The target is a PEGA domain-containing protein from Alteromonadales. The site is a leucine-rich patch of strands, bordered by loops that carry a proline and acidic side chains.

Target sequence: MASKCKYAAVITVSLLLLSACFGPTGKVRIKTDIEKAQLLIDGEKASSIGKDFIELEVTAELHLFEVKALSEDEEWRYYGSEELLIPENATLEKHIYTQSKATEKRQRRLALEAKRREADNLADKVKREFLRRQAQEGGK

The binder is a nanobody, which starts as: QVQLQESGGGLVQAGGSLRLSCAASGSILSVDYMGWYRQAPGKQREFVAISNSGNYYVAGSVKGRFTISRDNAKNTVYLQMNSLEPEDTAVYYCNVFRGRKWYWGQGTQVTVSA

Computed backbone of the complex, before any changes:
């Protein structure tokens, strides 16, 4: 009895899965398309995940796998998800692809850069007009 | 609420091929999972393959030899079994996962002779 539950006593991605050592389980080998992200299973934090496969034992039922990350400079947010049925006595492989979305931080930085370019362009236009007028008046 | 009818089983020589079919009653949704398990006498039920409209998975022991496909218009899932070996002898069960429930067919016998 206790030896069969040693797998269930291993801290897995979900603590509820440890109590399911008496029910059917399957395995998933899972990775993502970014170097470091947070994997969630059924809304709960599970493990760090990256471009290399990790292997998890879960109950043999439908699970929602989510991958979330924020870039180091916090300008990009990454998200991917898959709802995947894990069959009893099976090992499935899954690659979860993420999509990126610009954060509010990035949008603000780009807007400030655009306003700075407009201001610089206007300043250059005013300076050229000033110098043009000086040349005209000086040539007299 | 899902009734499943397998067909295509039988006796075949090693190296041969069979195609199993499983027709489901009612409309099959693209998100439904349909698949196959098998059970040889005295052994635990073994996963063979599972699919929905976007993905499919095949057990390592039959990868490269068995292919799962589905025809949603006909509410049917298929298992193409090639390069059959005597250890593939089993009762093959069609199944569907819908509404957090598994539905099983009655099974079809596949016997592979040496």
């Amino acid at each position: 009895m206790a030896s069969k539950c040693k797998y269930a006593a291993v801290i897995t991605v979900s603590l509820l899965l440890l109590s399911a050592c008496f029910g059917p389980t399957g395995k998933v080998r899972i990775k993502t398309d970014i170097e470091k992200a947070q994997l969630l299973i059924d809304g709960e934090k599970a493990s760090s995940i990256g471009k290399d496969f990790i292997e998890l034992e879960v109950t043999a039922e439908l699970h929602l796998f989510e991958v979330k990350a924020l870039s180091e400079d916090e300008e990009w947010r990454y998200y991917g998800s898959e709802e995947l049925l894990i069959p009893e006595n099976a090992t499935l492989e899954k690659h979860i692809y993420t999509q990126s979305k610009a954060t509010e931080k990035r949008q603000r930085r780009l807007a400030l850069e655009a306003k700075r370019r407009e201001a610089d362009n206007l300043a250059d236009k005013v300076k050229r007009e000033f110098l043009r007028r000086q040349a005209q008046e000086g040539g007299k | 609420q899902v009734q499943l009818q397998e067909s295509g089983g039988g006796l075949v020589q090693a190296g041969g091929s069979l195609r199993l079919s499983c027709a489901a009653s009612g409309s099959i949704l693209s998100v439904d999972y349909m698949g196959w398990y098998r059970q040889a006498p005295g052994k635990q039920r073994e996963f063979v393959a599972i699919s929905n409209s976007g993905n499919y998975y095949v057990a390592g022991s039959v990868k490269g030899r068995f292919t799962i496909s589905r025809d949603n218009a006909k509410n049917t899932v298929y298992l193409q079994m090639n390069s059959l070996e005597p250890e593939d002898t089993a009762v093959y069960y069609c199944n569907v996962f819908r509404g957090r429930k598994w539905y099983w067919g009655q099974g079809t016998q596949v016997t592979v002779s040496a």

Residues are numbered sequentially along each chain, not by an antibody scheme. Nothing here is measured: every structure and every effect on binding is a computed prediction.

At the start, the binder's Tyr33, Phe97 and Trp102 gather around target Leu85, and its Tyr57 lies against target Leu84 and Leu92. Binder Phe47 and Ile50 cover target Pro87, while binder Tyr37 and Arg45 hold target Glu88 through a backbone hydrogen bond and a salt bridge. Each trial edits the best design so far, called the incumbent.

What does G54Y do to binding? Prediction: It strengthens binding. Neither glycine nor tyrosine at this CDR2 position keeps a steady contact with the target, so the contacts do not explain the gain. G54Y is carried forward.

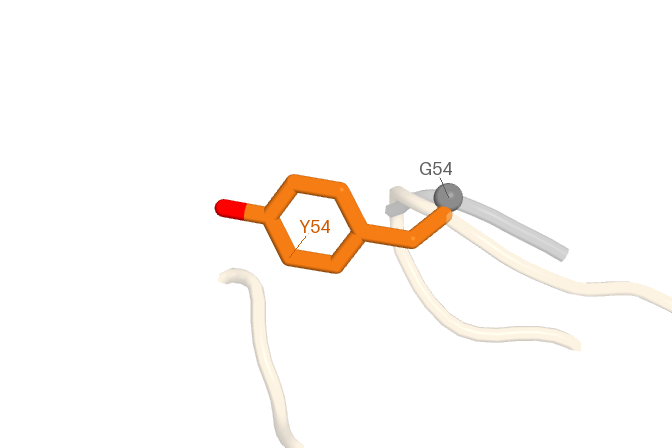
G54Y is shown with the old binder laid onto the new pose, the old residue gray and the new orange; target residues, blue in close-ups, are too distant to appear. Only one of the repeated predictions is pictured each time, with dashes for its possible hydrogen bonds; a bond that most other predictions lack is treated as absent in the text.

Does D32I+Y57L disrupt the binder's association with the target? Prediction: Yes, severely. In the incumbent, Asp32 in CDR1 has no lasting contact, while Tyr57 in CDR2 rests on target Leu92. The variant cannot be placed reliably on the target, and neither edit can be blamed alone.

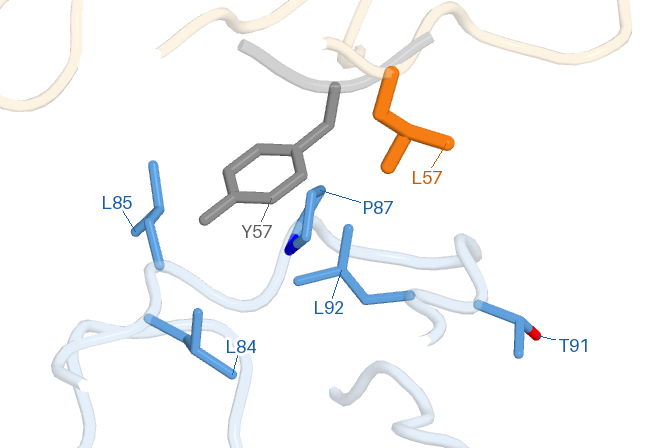
Y57L is shown with target Leu84, Leu85, Pro87, Thr91 and Leu92.

What happens to binding when the binder carries Y57V+F97K? Prediction: Binding probably deteriorates sharply, and no dependable pose emerges. The binder gives up one ring against target Leu92 and another against target Glu61 and Leu85. Lysine could in principle pair with the glutamate, but its charge may sit poorly beside the leucine.

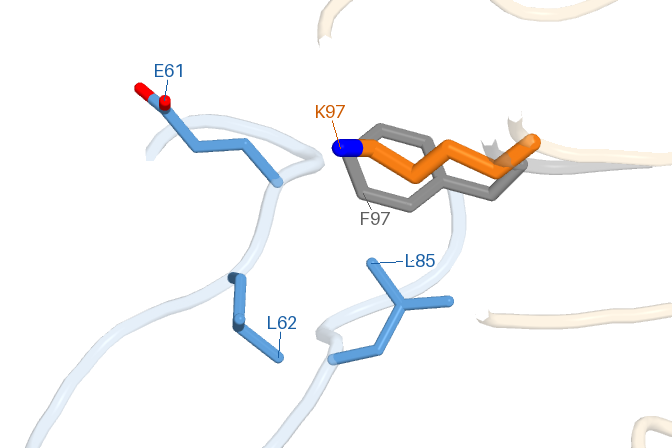
F97K is laid onto the earlier pose beside target Glu61, Leu62 and Leu85.

Does F97L improve binding, or is it a liability? Prediction: It's a serious liability. Binder Phe97, in CDR3, spans target Glu61 and Leu85, and with leucine there the pose becomes uncertain. Since leucine is also hydrophobic, this single edit suggests that the position needs the breadth of an aromatic ring.

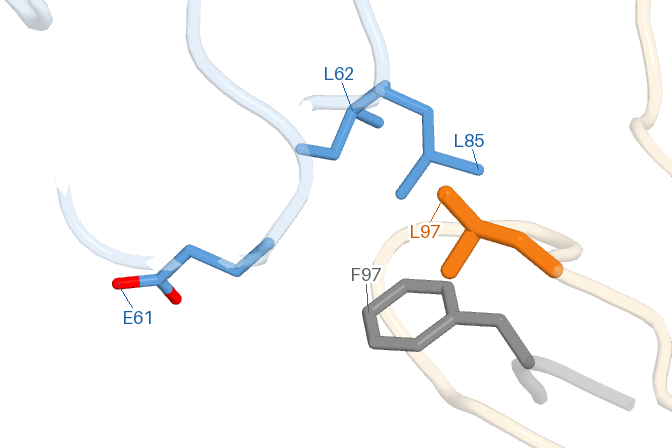
F97L is shown with target Glu61, Leu62 and Leu85.

What does Y33G+Y57L do to binding? Prediction: It strengthens binding, and both edits enter the incumbent. Binder Gly33 only grazes target Leu85, where the tyrosine was seated, and binder Leu57 keeps the contact with target Leu92. Elsewhere, binder Ile50, Asn52 and Tyr54 gain contacts with target Pro87, Leu85 and Leu62, respectively. Removing the bulky CDR1 ring may let CDR2 settle closer, which could explain why Y57L fares better here than it does with D32I.

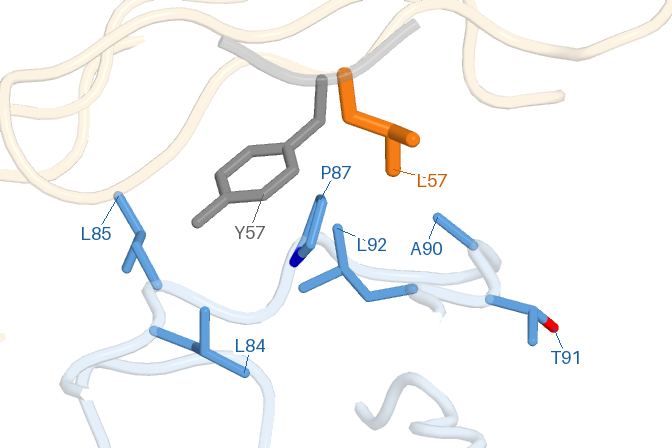
Y57L is shown with target residues including Leu84, Pro87 and Leu92.

Does G33P+N55E disrupt association? Prediction: Yes, association is badly disrupted, leaving no trustworthy pose. The incumbent's Asn55 hydrogen-bonds to the backbone of target Leu85, which its Gly33 brushes. Glutamate lacks the amide's hydrogen-bond donor and brings negative charge to an acidic neighbourhood, while proline constrains the CDR1 backbone. Either could be responsible.

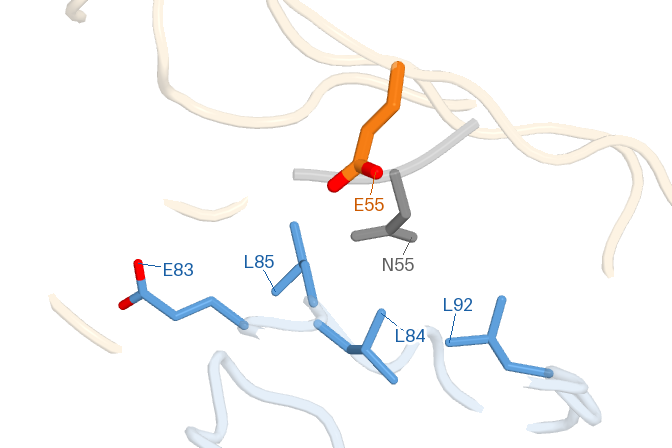
N55E is laid onto the earlier pose beside target Glu83, Leu84, Leu85 and Leu92.

What happens to binding when the binder carries W102L? Prediction: Binding probably falls steeply. Trp102 in CDR3 covers target Ala60, Leu85 and Pro87 and hydrogen-bonds to the Ala60 backbone. A leucine side chain offers less surface and no donor, which plausibly explains why the variant has no convincing pose.

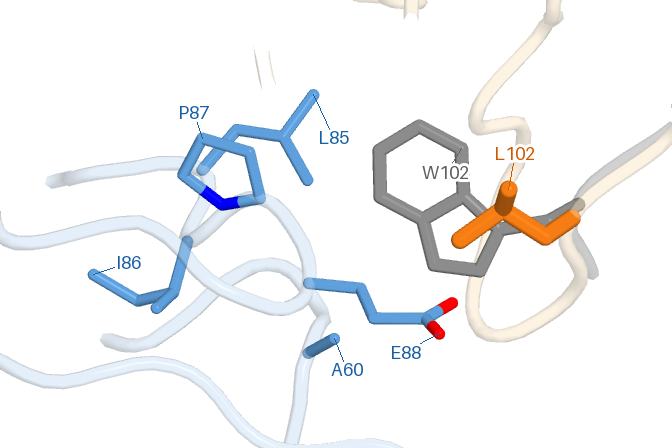
W102L is laid onto the earlier pose near target Ala60, Leu85 and Pro87.

Does L57R+W102Y improve binding, or is it a liability? Prediction: It's a major liability, with no reliable placement on the target. Arginine puts a charge where binder Leu57 meets target Leu92. Tyrosine keeps a ring and a donor at binder position 102, but may not reach target Ala60 as tryptophan does. The two effects cannot be separated.

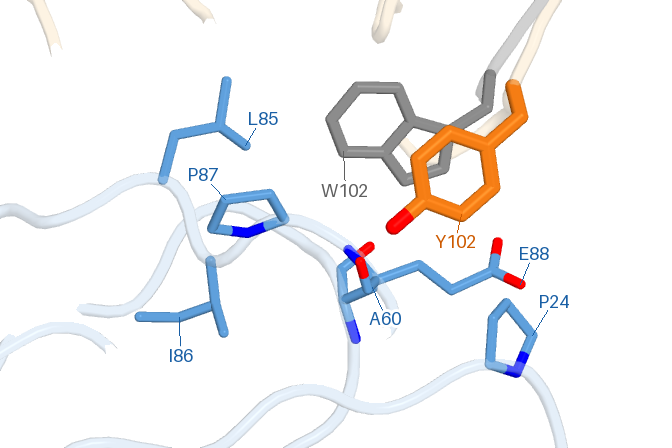
W102Y is laid onto the earlier pose near target Ala60, Leu85 and Pro87.

What does L57M do to binding? Prediction: Nothing notable; binding holds steady. The longer, flexible methionine keeps the contact with target Leu92 and also reaches target Thr91. That extra contact brings no clear benefit, so the incumbent keeps Leu57.

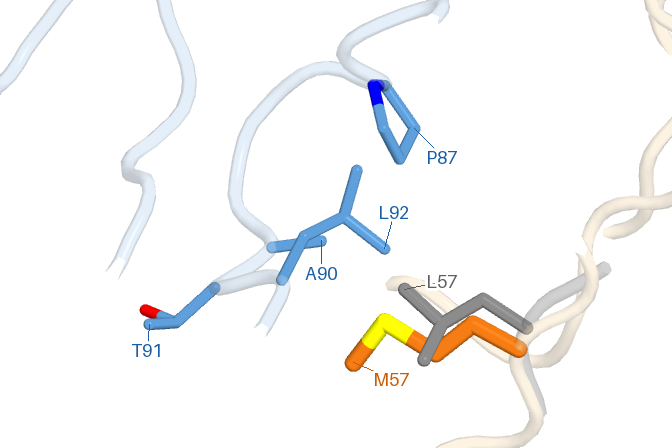
L57M is shown with target Pro87, Ala90, Thr91 and Leu92.

Does L57V+F97P disrupt association? Prediction: Yes, greatly, and the pose is left in doubt. Valine shortens the side chain facing target Leu92, while proline removes the aromatic ring from target Glu61 and Leu85 and may distort CDR3. Given F97L, losing that ring could be enough, though valine may contribute.

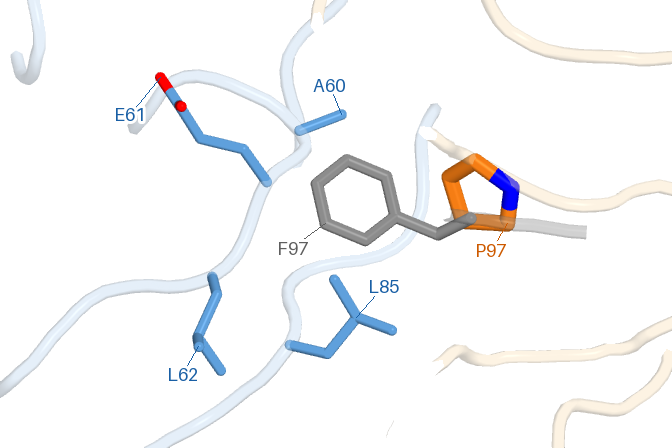
F97P is laid onto the earlier pose beside target Ala60, Glu61, Leu62 and Leu85.

What happens to binding when the binder carries N55Q? Prediction: Binding probably stays level. The longer amide loses the hydrogen bond to the target's Leu85 backbone and merely skims Leu92. Binder Asn52 and Tyr54 also slip off target Leu85 and Leu62. These contacts appear dispensable here, but with no gain, Asn55 stays.

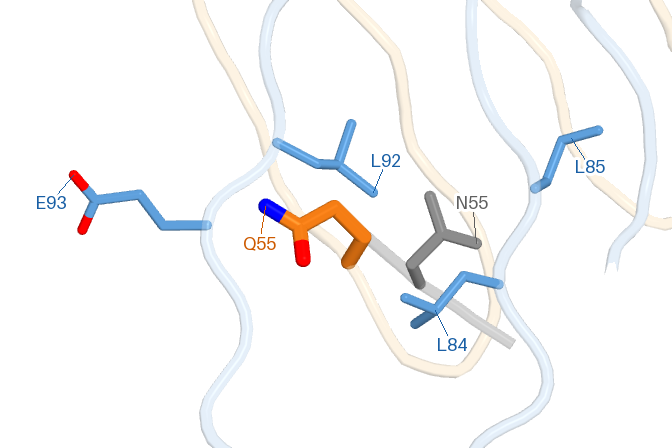
N55Q is shown with target Leu84, Leu85, Leu92 and Glu93.

Does Y54R improve binding, or is it a liability? Prediction: Neither; it's neutral. The incumbent's Tyr54 lies against target Leu62 and Glu83, whereas arginine only grazes target Glu83 and Lys94, forming no salt bridge. Binder Asn55 also loses its hydrogen bond. The contacts do not explain why these losses cost so little, and Tyr54 is retained.

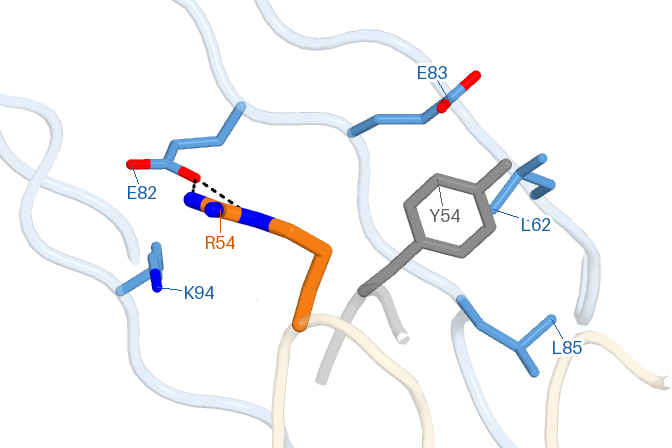
Y54R is shown with target residues including Leu62, Glu83 and Lys94.

What does F97W+R100E do to binding? Prediction: It weakens binding greatly, and the pose shifts. Tryptophan preserves the contacts with target Glu61 and Leu85. Binder Arg100, though close to the like charge of target Lys4, forms a salt bridge with target Glu61; its replacement has no steady partner. Reversing that charge is a plausible cause, although the edits come together.

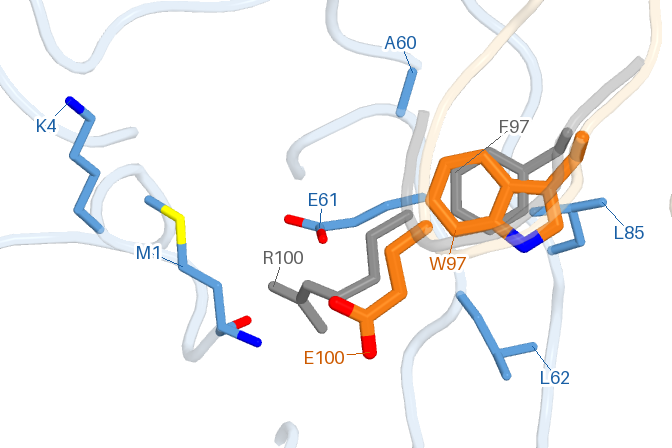
F97W+R100E is shown with target residues including Lys4, Glu61 and Leu85.

Does Y54R+F97Y disrupt association? Prediction: No, association is essentially unaffected, and the incumbent stands. Binder Tyr97 keeps a ring on target Glu61 and Leu85 and adds packing and a backbone hydrogen bond with target Leu62. Meanwhile, binder Arg54 scarcely reaches target Glu83, and binder Asn52 and Asn55 lose their hold on target Leu85. Gains and losses may cancel.

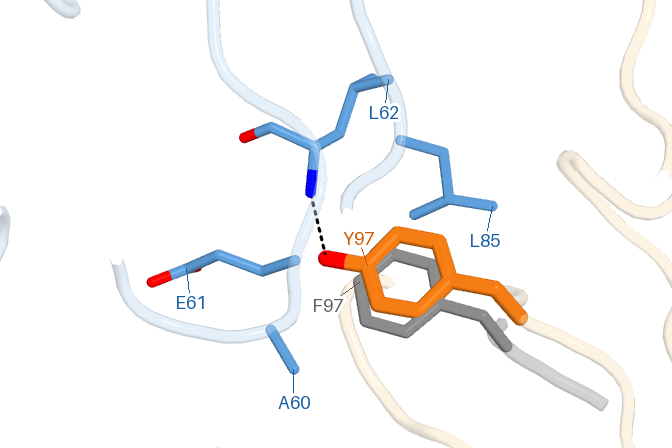
F97Y is shown with target Ala60, Glu61, Leu62 and Leu85.

What happens to binding when the binder carries D32I+N52S? Prediction: Binding probably improves, and both edits are kept. Binder Ile32 lightly touches target Leu62 and Leu85, where aspartate had no steady contact. Binder Ser52 sits on target Leu85 as asparagine did, and binder Tyr54 gains target Leu84. Shedding a negative charge and trimming CDR2 may both suit this greasy, acid-edged patch, but neither edit is isolated.

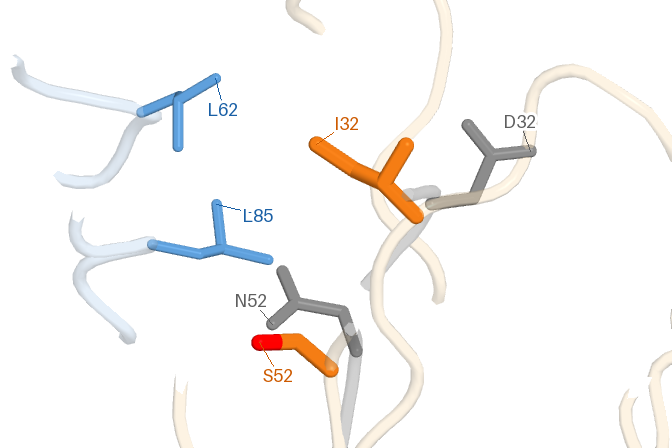
D32I+N52S is shown with target Leu62 and Leu85.

Does V31I+F97W improve binding, or is it a liability? Prediction: Neither; it's neutral, so the incumbent is unchanged. Binder position 31 has no steady contact in either form. Binder Trp97 adds target Leu62 to the phenylalanine's contacts, while binder Ser52 loses target Leu85. Tolerance of tryptophan here points to R100E as the earlier problem, though the surrounding residues differ.

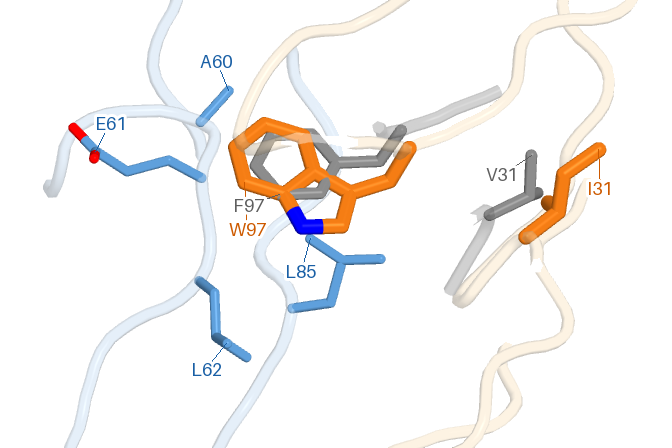
V31I+F97W is shown with target Ala60, Glu61, Leu62 and Leu85.

The best design carries D32I+Y33G+N52S+G54Y+Y57L. It is predicted to bind far better than the start, with moderate confidence in the modelled interface.

Final sequence: QVQLQESGGGLVQAGGSLRLSCAASGSILSVIGMGWYRQAPGKQREFVAISSSYNYLVAGSVKGRFTISRDNAKNTVYLQMNSLEPEDTAVYYCNVFRGRKWYWGQGTQVTVSA

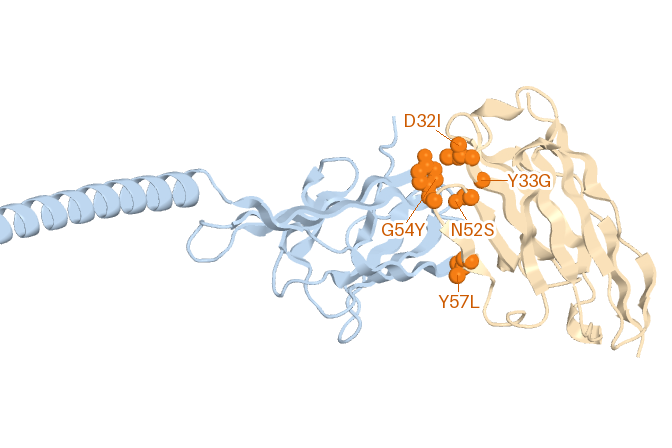
The final complex is shown with the target pale blue, the binder pale orange and the side chains that differ from the start as orange spheres.

For this target, the predictions favor a binder that surrounds target Leu85 with CDR3 rings: an aromatic at position 97, where tyrosine and tryptophan appear able to replace phenylalanine, and tryptophan at 102, which also hydrogen-bonds to the backbone of target Ala60. Binder Phe47 and Ile50 cover target Pro87, and binder Tyr37, Arg45 and Trp104 hold target Glu88, though no trial tests those positions.

In CDR1 and CDR2, the predictions favor small residues at 33 and 52, each in combination: Gly33 with Leu57, and Ser52 with Ile32. Leucine or methionine at binder position 57 suits target Leu92. Tyrosine is preferred to glycine at binder position 54, and both 54 and 55 allow some polar substitution. The predictions argue against a nonaromatic residue at 97 or leucine at 102 and, less certainly because these edits come in pairs, against tyrosine at 102, proline at 33, valine or arginine at 57, and glutamate at 55 or 100.